Residue replacements in an antibody Fv against a Desulfovibrionaceae antibiotic biosynthesis monooxygenase

The binder covers a surface of strands and adjoining loops on antibiotic biosynthesis monooxygenase from Desulfovibrionaceae, where aromatic, aliphatic and charged side chains lie close together. All structures are computational predictions, and every outcome is calculated from the modelled interface rather than measured.

Target sequence: MNHYKIRYIWGPQGRLSATAQEIVEAATLDEALACKSSWPVERSFHGDCAWAKNPGTSLYYVEAWEAVAC

Starting Fv: VH: EVKLVESGGGLVKPGGSLKLSCAASGFDFENFSMSWVRQSPEKRLEWVAEVEAVYGYKYYPDTVTGRFTISRDNAKNILYLEMSSLRSEDTAMYYCTRFSNTPDYAIGFDYWGQGTLVTVSA VL: DILLTQSPASLSASVGETVTITCRASENIDKALAWYQQKQGKSPQLLVYNADKLAEGVPSRFSGSGSDTQFSLKINTLQPEDFGTYYCQHHSVDLVTFGGGTKLEIK

The prefixes H: and L: mark the binder's heavy and light chains, and unprefixed residues belong to the target. Numbering is sequential along each chain. Each variant is made from and compared with the reference, the best design so far.

Variant 1. Lysine stands in place of H:Glu52, asparagine in place of H:Tyr55 and leucine in place of H:Tyr105. In CDR-H2, the glutamate lies against Gly14 and Arg15 and hydrogen-bonds to the Leu16 backbone, while H:Tyr55 contacts Leu16, Trp51 and Glu66. In CDR-H3, the H:Tyr105 backbone bonds to Tyr61. The predicted effect on binding is unfavorable. No reliable pose emerges, and the loss cannot be assigned to any one replacement.

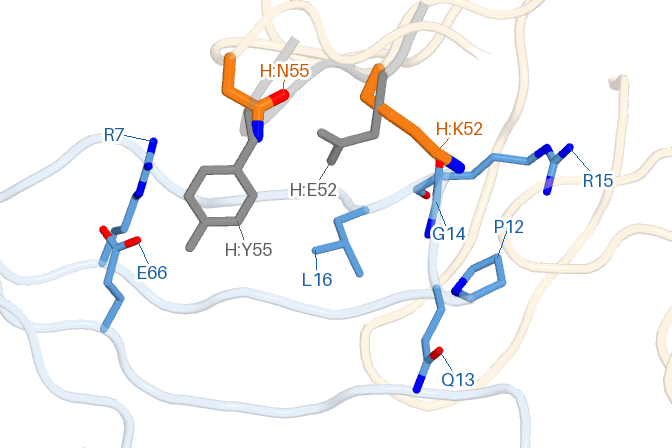
Lysine in place of H:Glu52 and asparagine in place of H:Tyr55, overlaid on the earlier pose near Arg15, Leu16 and Glu66, with old side chains gray, new ones orange and target residues blue. Only one of the repeated predictions is pictured each time, with dashes for its possible hydrogen bonds; the text follows the consensus of the predictions, so the two can differ.

Variant 2. Histidine is put in place of H:Tyr55, which rests on Leu16 and Glu66 and hydrogen-bonds to Trp51 and Glu66. This binder is predicted to hold the target more loosely. Its placement is uncertain, but the shorter ring probably cannot reach the partners of the tyrosine hydroxyl.

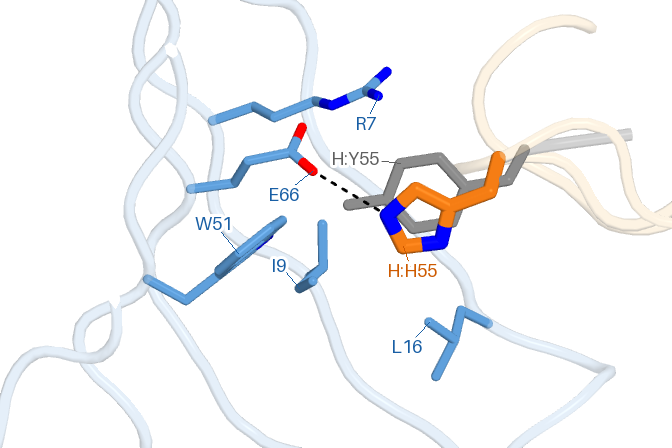
Histidine in place of H:Tyr55, with Leu16, Trp51 and Glu66.

Variant 3. Glutamate goes in place of the same H:Tyr55, beside Leu16, Trp51 and Glu66. When introduced, it impairs modelled binding. No dependable pose results; losing the ring and bringing negative charge toward Glu66 are both plausible causes.

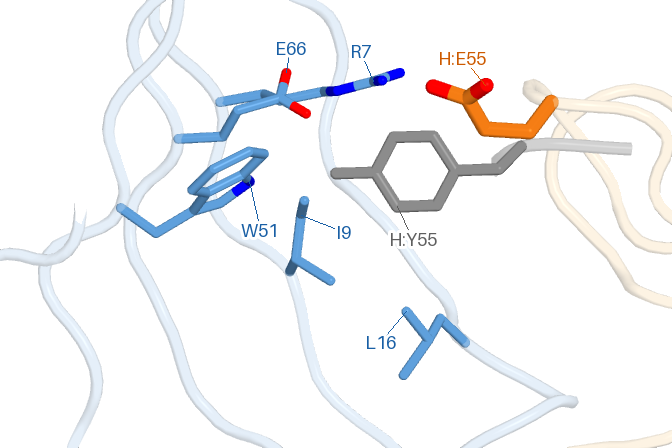
Glutamate in place of H:Tyr55, overlaid on the earlier pose beside Leu16, Trp51 and Glu66.

Variant 4. This variant has leucine in place of H:Asn101, phenylalanine in place of H:Asp104 and tryptophan in place of L:His91. The CDR-H3 asparagine touches Gly11 and hydrogen-bonds to Ser17 and the Arg15 backbone, the aspartate grazes Tyr61, and the CDR-L3 histidine meets Pro12 and Arg15. The computed outcome for engagement is a loss. The complex cannot be placed confidently. Leucine's inability to form side-chain hydrogen bonds may contribute, as may the added aromatic bulk.

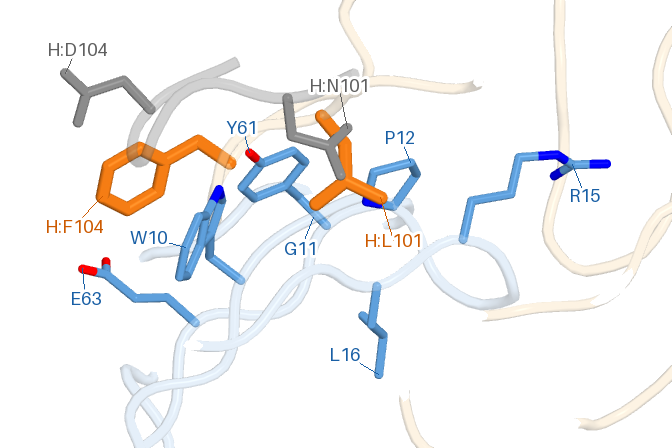
Leucine in place of H:Asn101 and phenylalanine in place of H:Asp104, overlaid on the earlier pose near Gly11, Arg15 and Tyr61.

Variant 5. Isoleucine is put in place of H:Tyr105, whose backbone bonds to Tyr61. The variant is expected to bind more weakly than the reference, which remains the starting design. It has no well-defined pose. A backbone contact alone does not explain this, though a β-branched residue might alter the loop's shape.

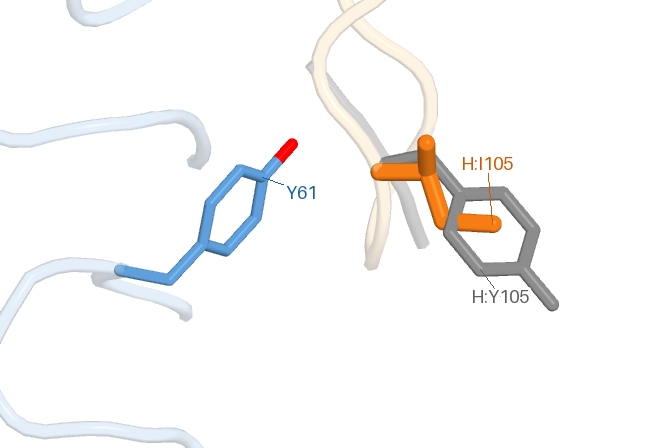
Isoleucine in place of H:Tyr105, beside Tyr61.

Variant 6. Threonine stands in place of H:Asn31, alanine in place of H:Val54 and glutamate in place of L:His91. The CDR-H1 asparagine only brushes Ser17 and Ala18, the valine rests on Leu16 and Ser17, and the histidine on Pro12 and Arg15. Against the reference, predicted binding is far stronger, and all three are carried forward. H:Thr31 sits against Trp10 and Ala18, bonding to the Ala18 backbone through both its hydroxyl and its main chain. The H:Ala54 backbone bonds to Arg7 and the Leu16 backbone, and L:Glu91 touches Arg15. Elsewhere, H:Tyr55 reaches Ile9 and H:Asn101 bonds to Trp10, while H:Thr102 and H:Tyr105 lose their bonds to Tyr61. Compact side chains may let the main chains approach and pair, although no replacement is tested alone.

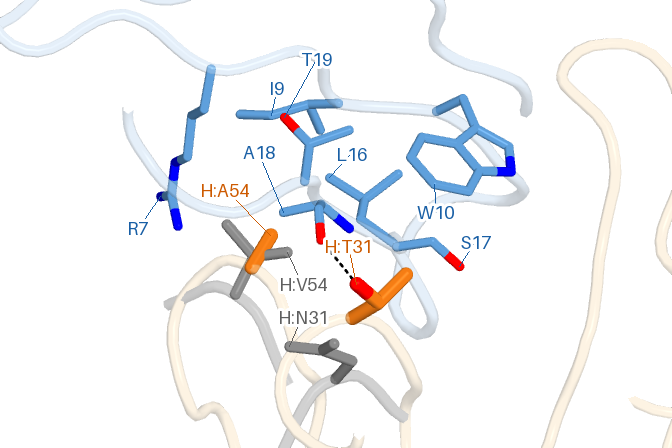
Alanine in place of H:Val54 and threonine in place of H:Asn31, with Arg7, Trp10, Leu16 and Ala18.

Variant 7. Valine goes in place of H:Pro103, which lies against Trp10 and Glu63 from CDR-H3. The predicted effect is favorable, and this becomes the reference. Valine keeps the same partners. H:Tyr55 gains packing against Glu66 and H:Tyr59 a bond to the Gly14 backbone, while H:Ser33 loses one to the Leu16 backbone. The benefit may therefore come from a resettling of the wider interface.

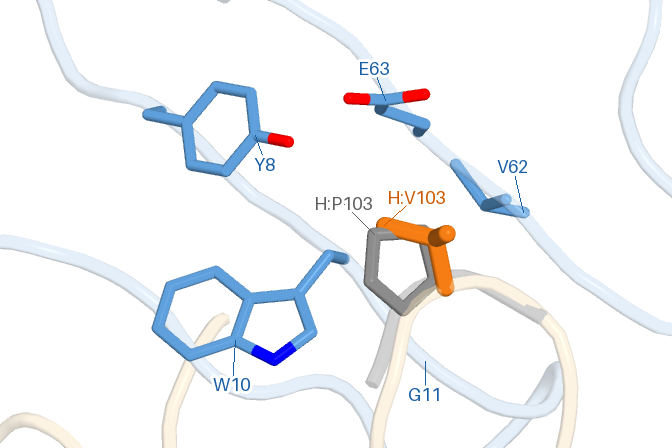
Valine in place of H:Pro103, with Trp10 and Glu63.

Variant 8. This variant has glutamine in place of H:Glu30, tryptophan in place of H:Asp104 and proline in place of L:Val96. The glutamate rests on Ala20, the aspartate skims Ser58 and Tyr61, and the valine grazes Arg15. The binder is predicted to hold the target more tightly, and all three are kept. H:Gln30 still meets Ala20, and the other new residues make only marginal contact. L:Glu91 now forms a salt bridge with Arg15 and H:Phe99 regains Pro12, while H:Asn101 shifts its bond to the Trp10 backbone and releases the Arg15 backbone. Reduced negative charge or reshaped loops could be responsible.

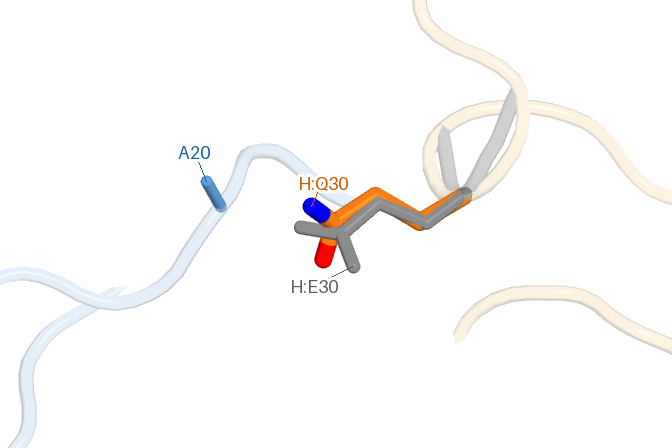
Glutamine in place of H:Glu30, beside Ala20.

Variant 9. Leucine is put in place of H:Glu52, which lies along Gly14, Arg15 and Leu16 and bonds to the Leu16 backbone. When introduced, it severely impairs predicted binding. No trustworthy pose remains. Leucine cannot accept a hydrogen bond or complement the charge of Arg15, so the carboxylate probably anchors this loop, a reading consistent with the lysine in variant 1.

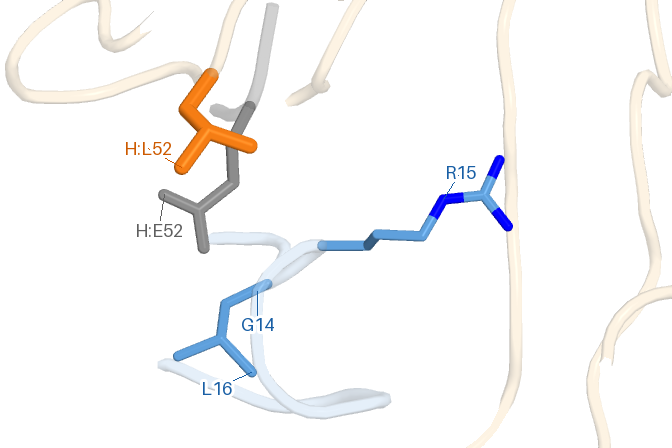
Leucine in place of H:Glu52, overlaid on the earlier pose along Gly14, Arg15 and Leu16.

Variant 10. Proline returns in place of H:Val103, which contacts Trp10 and Glu63. The computed outcome is an improvement, and proline is retained. Its partners are unchanged, but H:Asn101 trades its bond to the Trp10 backbone for bonds to that residue's side chain and the Arg15 backbone, and touches Gly11. Because the opposite exchange helped in variant 7, the preference here seems to depend on context, perhaps on the neighboring H:Trp104.

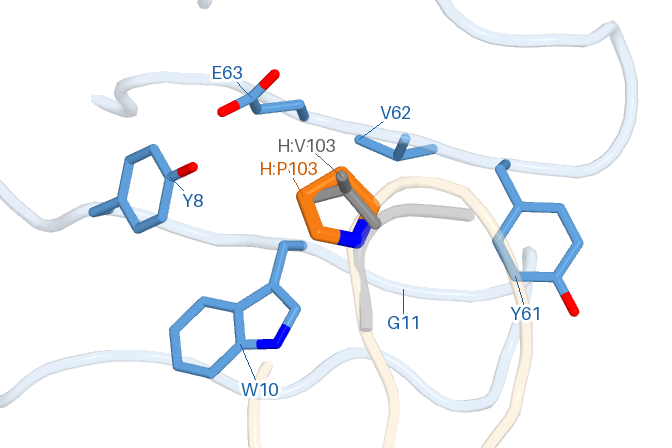
Proline in place of H:Val103, with Trp10, Tyr61 and Glu63.

Variant 11. Glutamate goes in place of L:Val93, a CDR-L3 residue resting on Tyr60. Binding is expected to be about on par with the reference, which stays. Glutamate also rests on Tyr60, suggesting that its methylene groups can substitute for valine while its charge adds little.

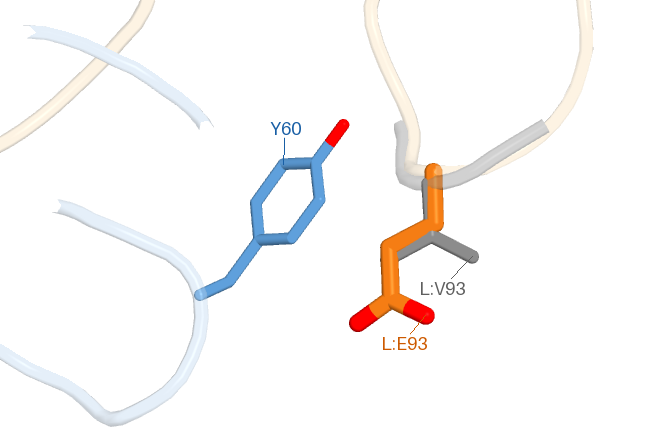
Glutamate in place of L:Val93, beside Tyr60.

Variant 12. Tyrosine stands in place of H:Phe109, a CDR-H3 residue that scarcely reaches Arg15. Against the reference, predicted binding is roughly equivalent, and the replacement is not kept. Tyrosine adds a hydrogen bond to Arg15, whose benefit may be offset by the cost of removing water from the hydroxyl.

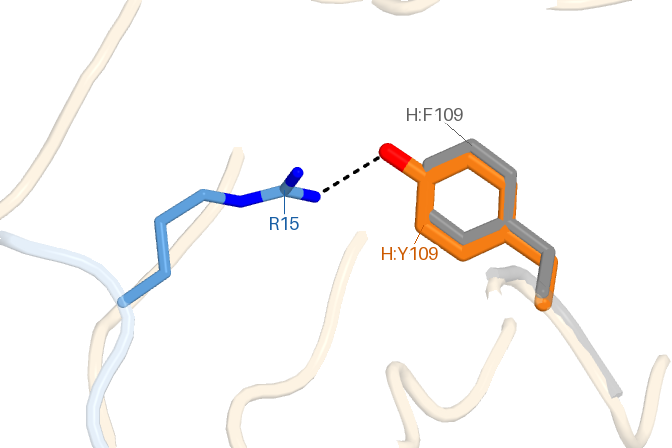
Tyrosine in place of H:Phe109, beside Arg15.

Variant 13. Tryptophan is put in place of H:Tyr55, which now lies against Ile9, Leu16 and Glu66 and bonds to Trp51 and Glu66. The predicted effect is unfavorable, so tyrosine stays. The indole keeps Ile9, Leu16 and the Glu66 bond, but loses the Trp51 bond and the packing against Glu66. Together with the earlier replacements here, this suggests that the site suits tyrosine's length and a hydroxyl able to both donate and accept hydrogen bonds.

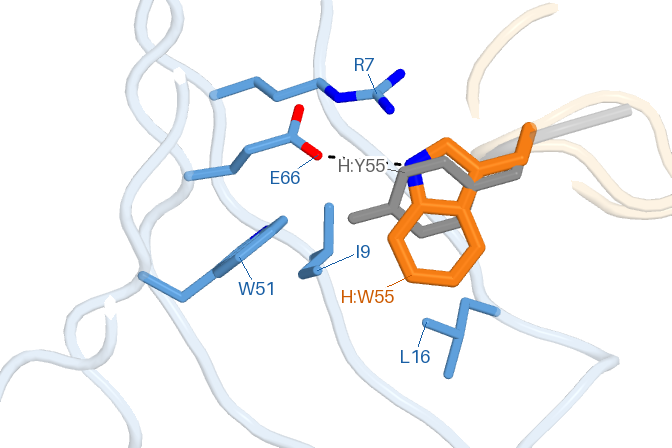
Tryptophan in place of H:Tyr55, with Ile9, Leu16, Trp51 and Glu66.

Variant 14. Leucine goes in place of H:Ala53, which lightly touches Leu16, Ser17 and Ala18 from CDR-H2. This binder is predicted to hold the target far more loosely and is set aside. Leucine presses on Ser17, H:Thr31 loses its Trp10 contact and Ala18 bonds, and the starting design's bonds to Tyr61 reappear. The extra bulk probably wedges CDR-H1 away from the target.

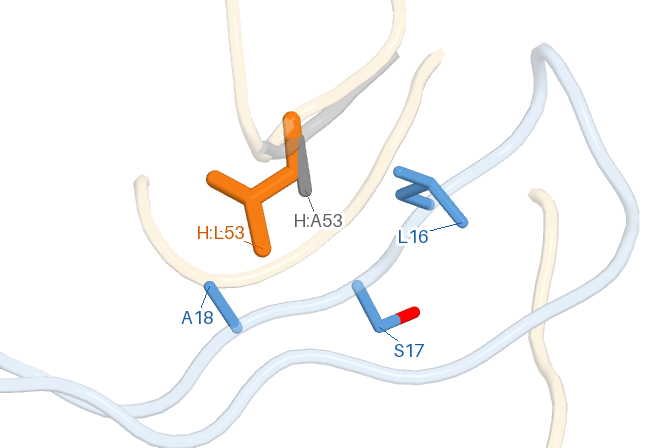
Leucine in place of H:Ala53, with Leu16, Ser17 and Ala18.

Variant 15. This variant has leucine in place of H:Phe109, histidine in place of L:Val93 and isoleucine in place of L:Pro96. The valine rests on Tyr60, and the others graze Arg15. The computed outcome is a large loss, and the reference stands. H:Leu109 makes no stable contact, L:His93 meets Gln13 instead of Tyr60, and L:Ile96 only brushes Arg15. H:Trp104 engages Thr57 and Tyr61, but H:Thr31 again loses Trp10 and its Ala18 bonds. The replacements together may tilt the whole Fv.

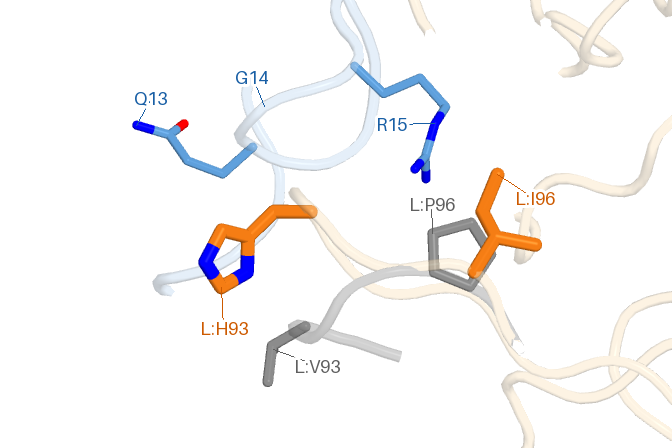
Histidine in place of L:Val93 and isoleucine in place of L:Pro96 near Gln13, Gly14 and Arg15, with the old binder overlaid on the new pose.

The best design overall is variant 10, which has a confidently modelled interface and is predicted to bind far better than the start. It differs from the start by H:Gln30, H:Thr31, H:Ala54, H:Trp104, L:Glu91 and L:Pro96.

Final Fv: VH: EVKLVESGGGLVKPGGSLKLSCAASGFDFQTFSMSWVRQSPEKRLEWVAEVEAAYGYKYYPDTVTGRFTISRDNAKNILYLEMSSLRSEDTAMYYCTRFSNTPWYAIGFDYWGQGTLVTVSA VL: DILLTQSPASLSASVGETVTITCRASENIDKALAWYQQKQGKSPQLLVYNADKLAEGVPSRFSGSGSDTQFSLKINTLQPEDFGTYYCQHESVDLPTFGGGTKLEIK

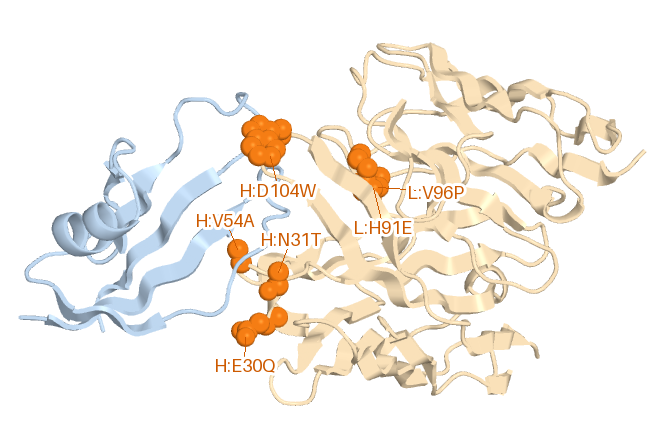
The final complex, with the target pale blue, the binder pale orange and side chains that differ from the start as orange spheres.

The predictions favor a binder that hydrogen-bonds along the target backbone from Gly14 to Ala18. This interface is carried by threonine at H:31, a carboxylate at H:52, small residues at H:53 and H:54, and an amide at H:101. Glutamates at H:50 and L:91 pair with Arg15, and tyrosine at H:55 links Trp51 and Glu66 while covering Ile9 and Leu16. A compact nonpolar residue at H:103 suits Trp10, with proline or valine preferred according to context. Added polarity at L:93 or H:109 brings no clear gain. The predictions disfavor bulk at H:53, removal of the H:52 carboxylate, every tested substitute for H:Tyr55, isoleucine at H:105, and changes that pull H:Thr31 away from Ala18, even when they add contacts elsewhere.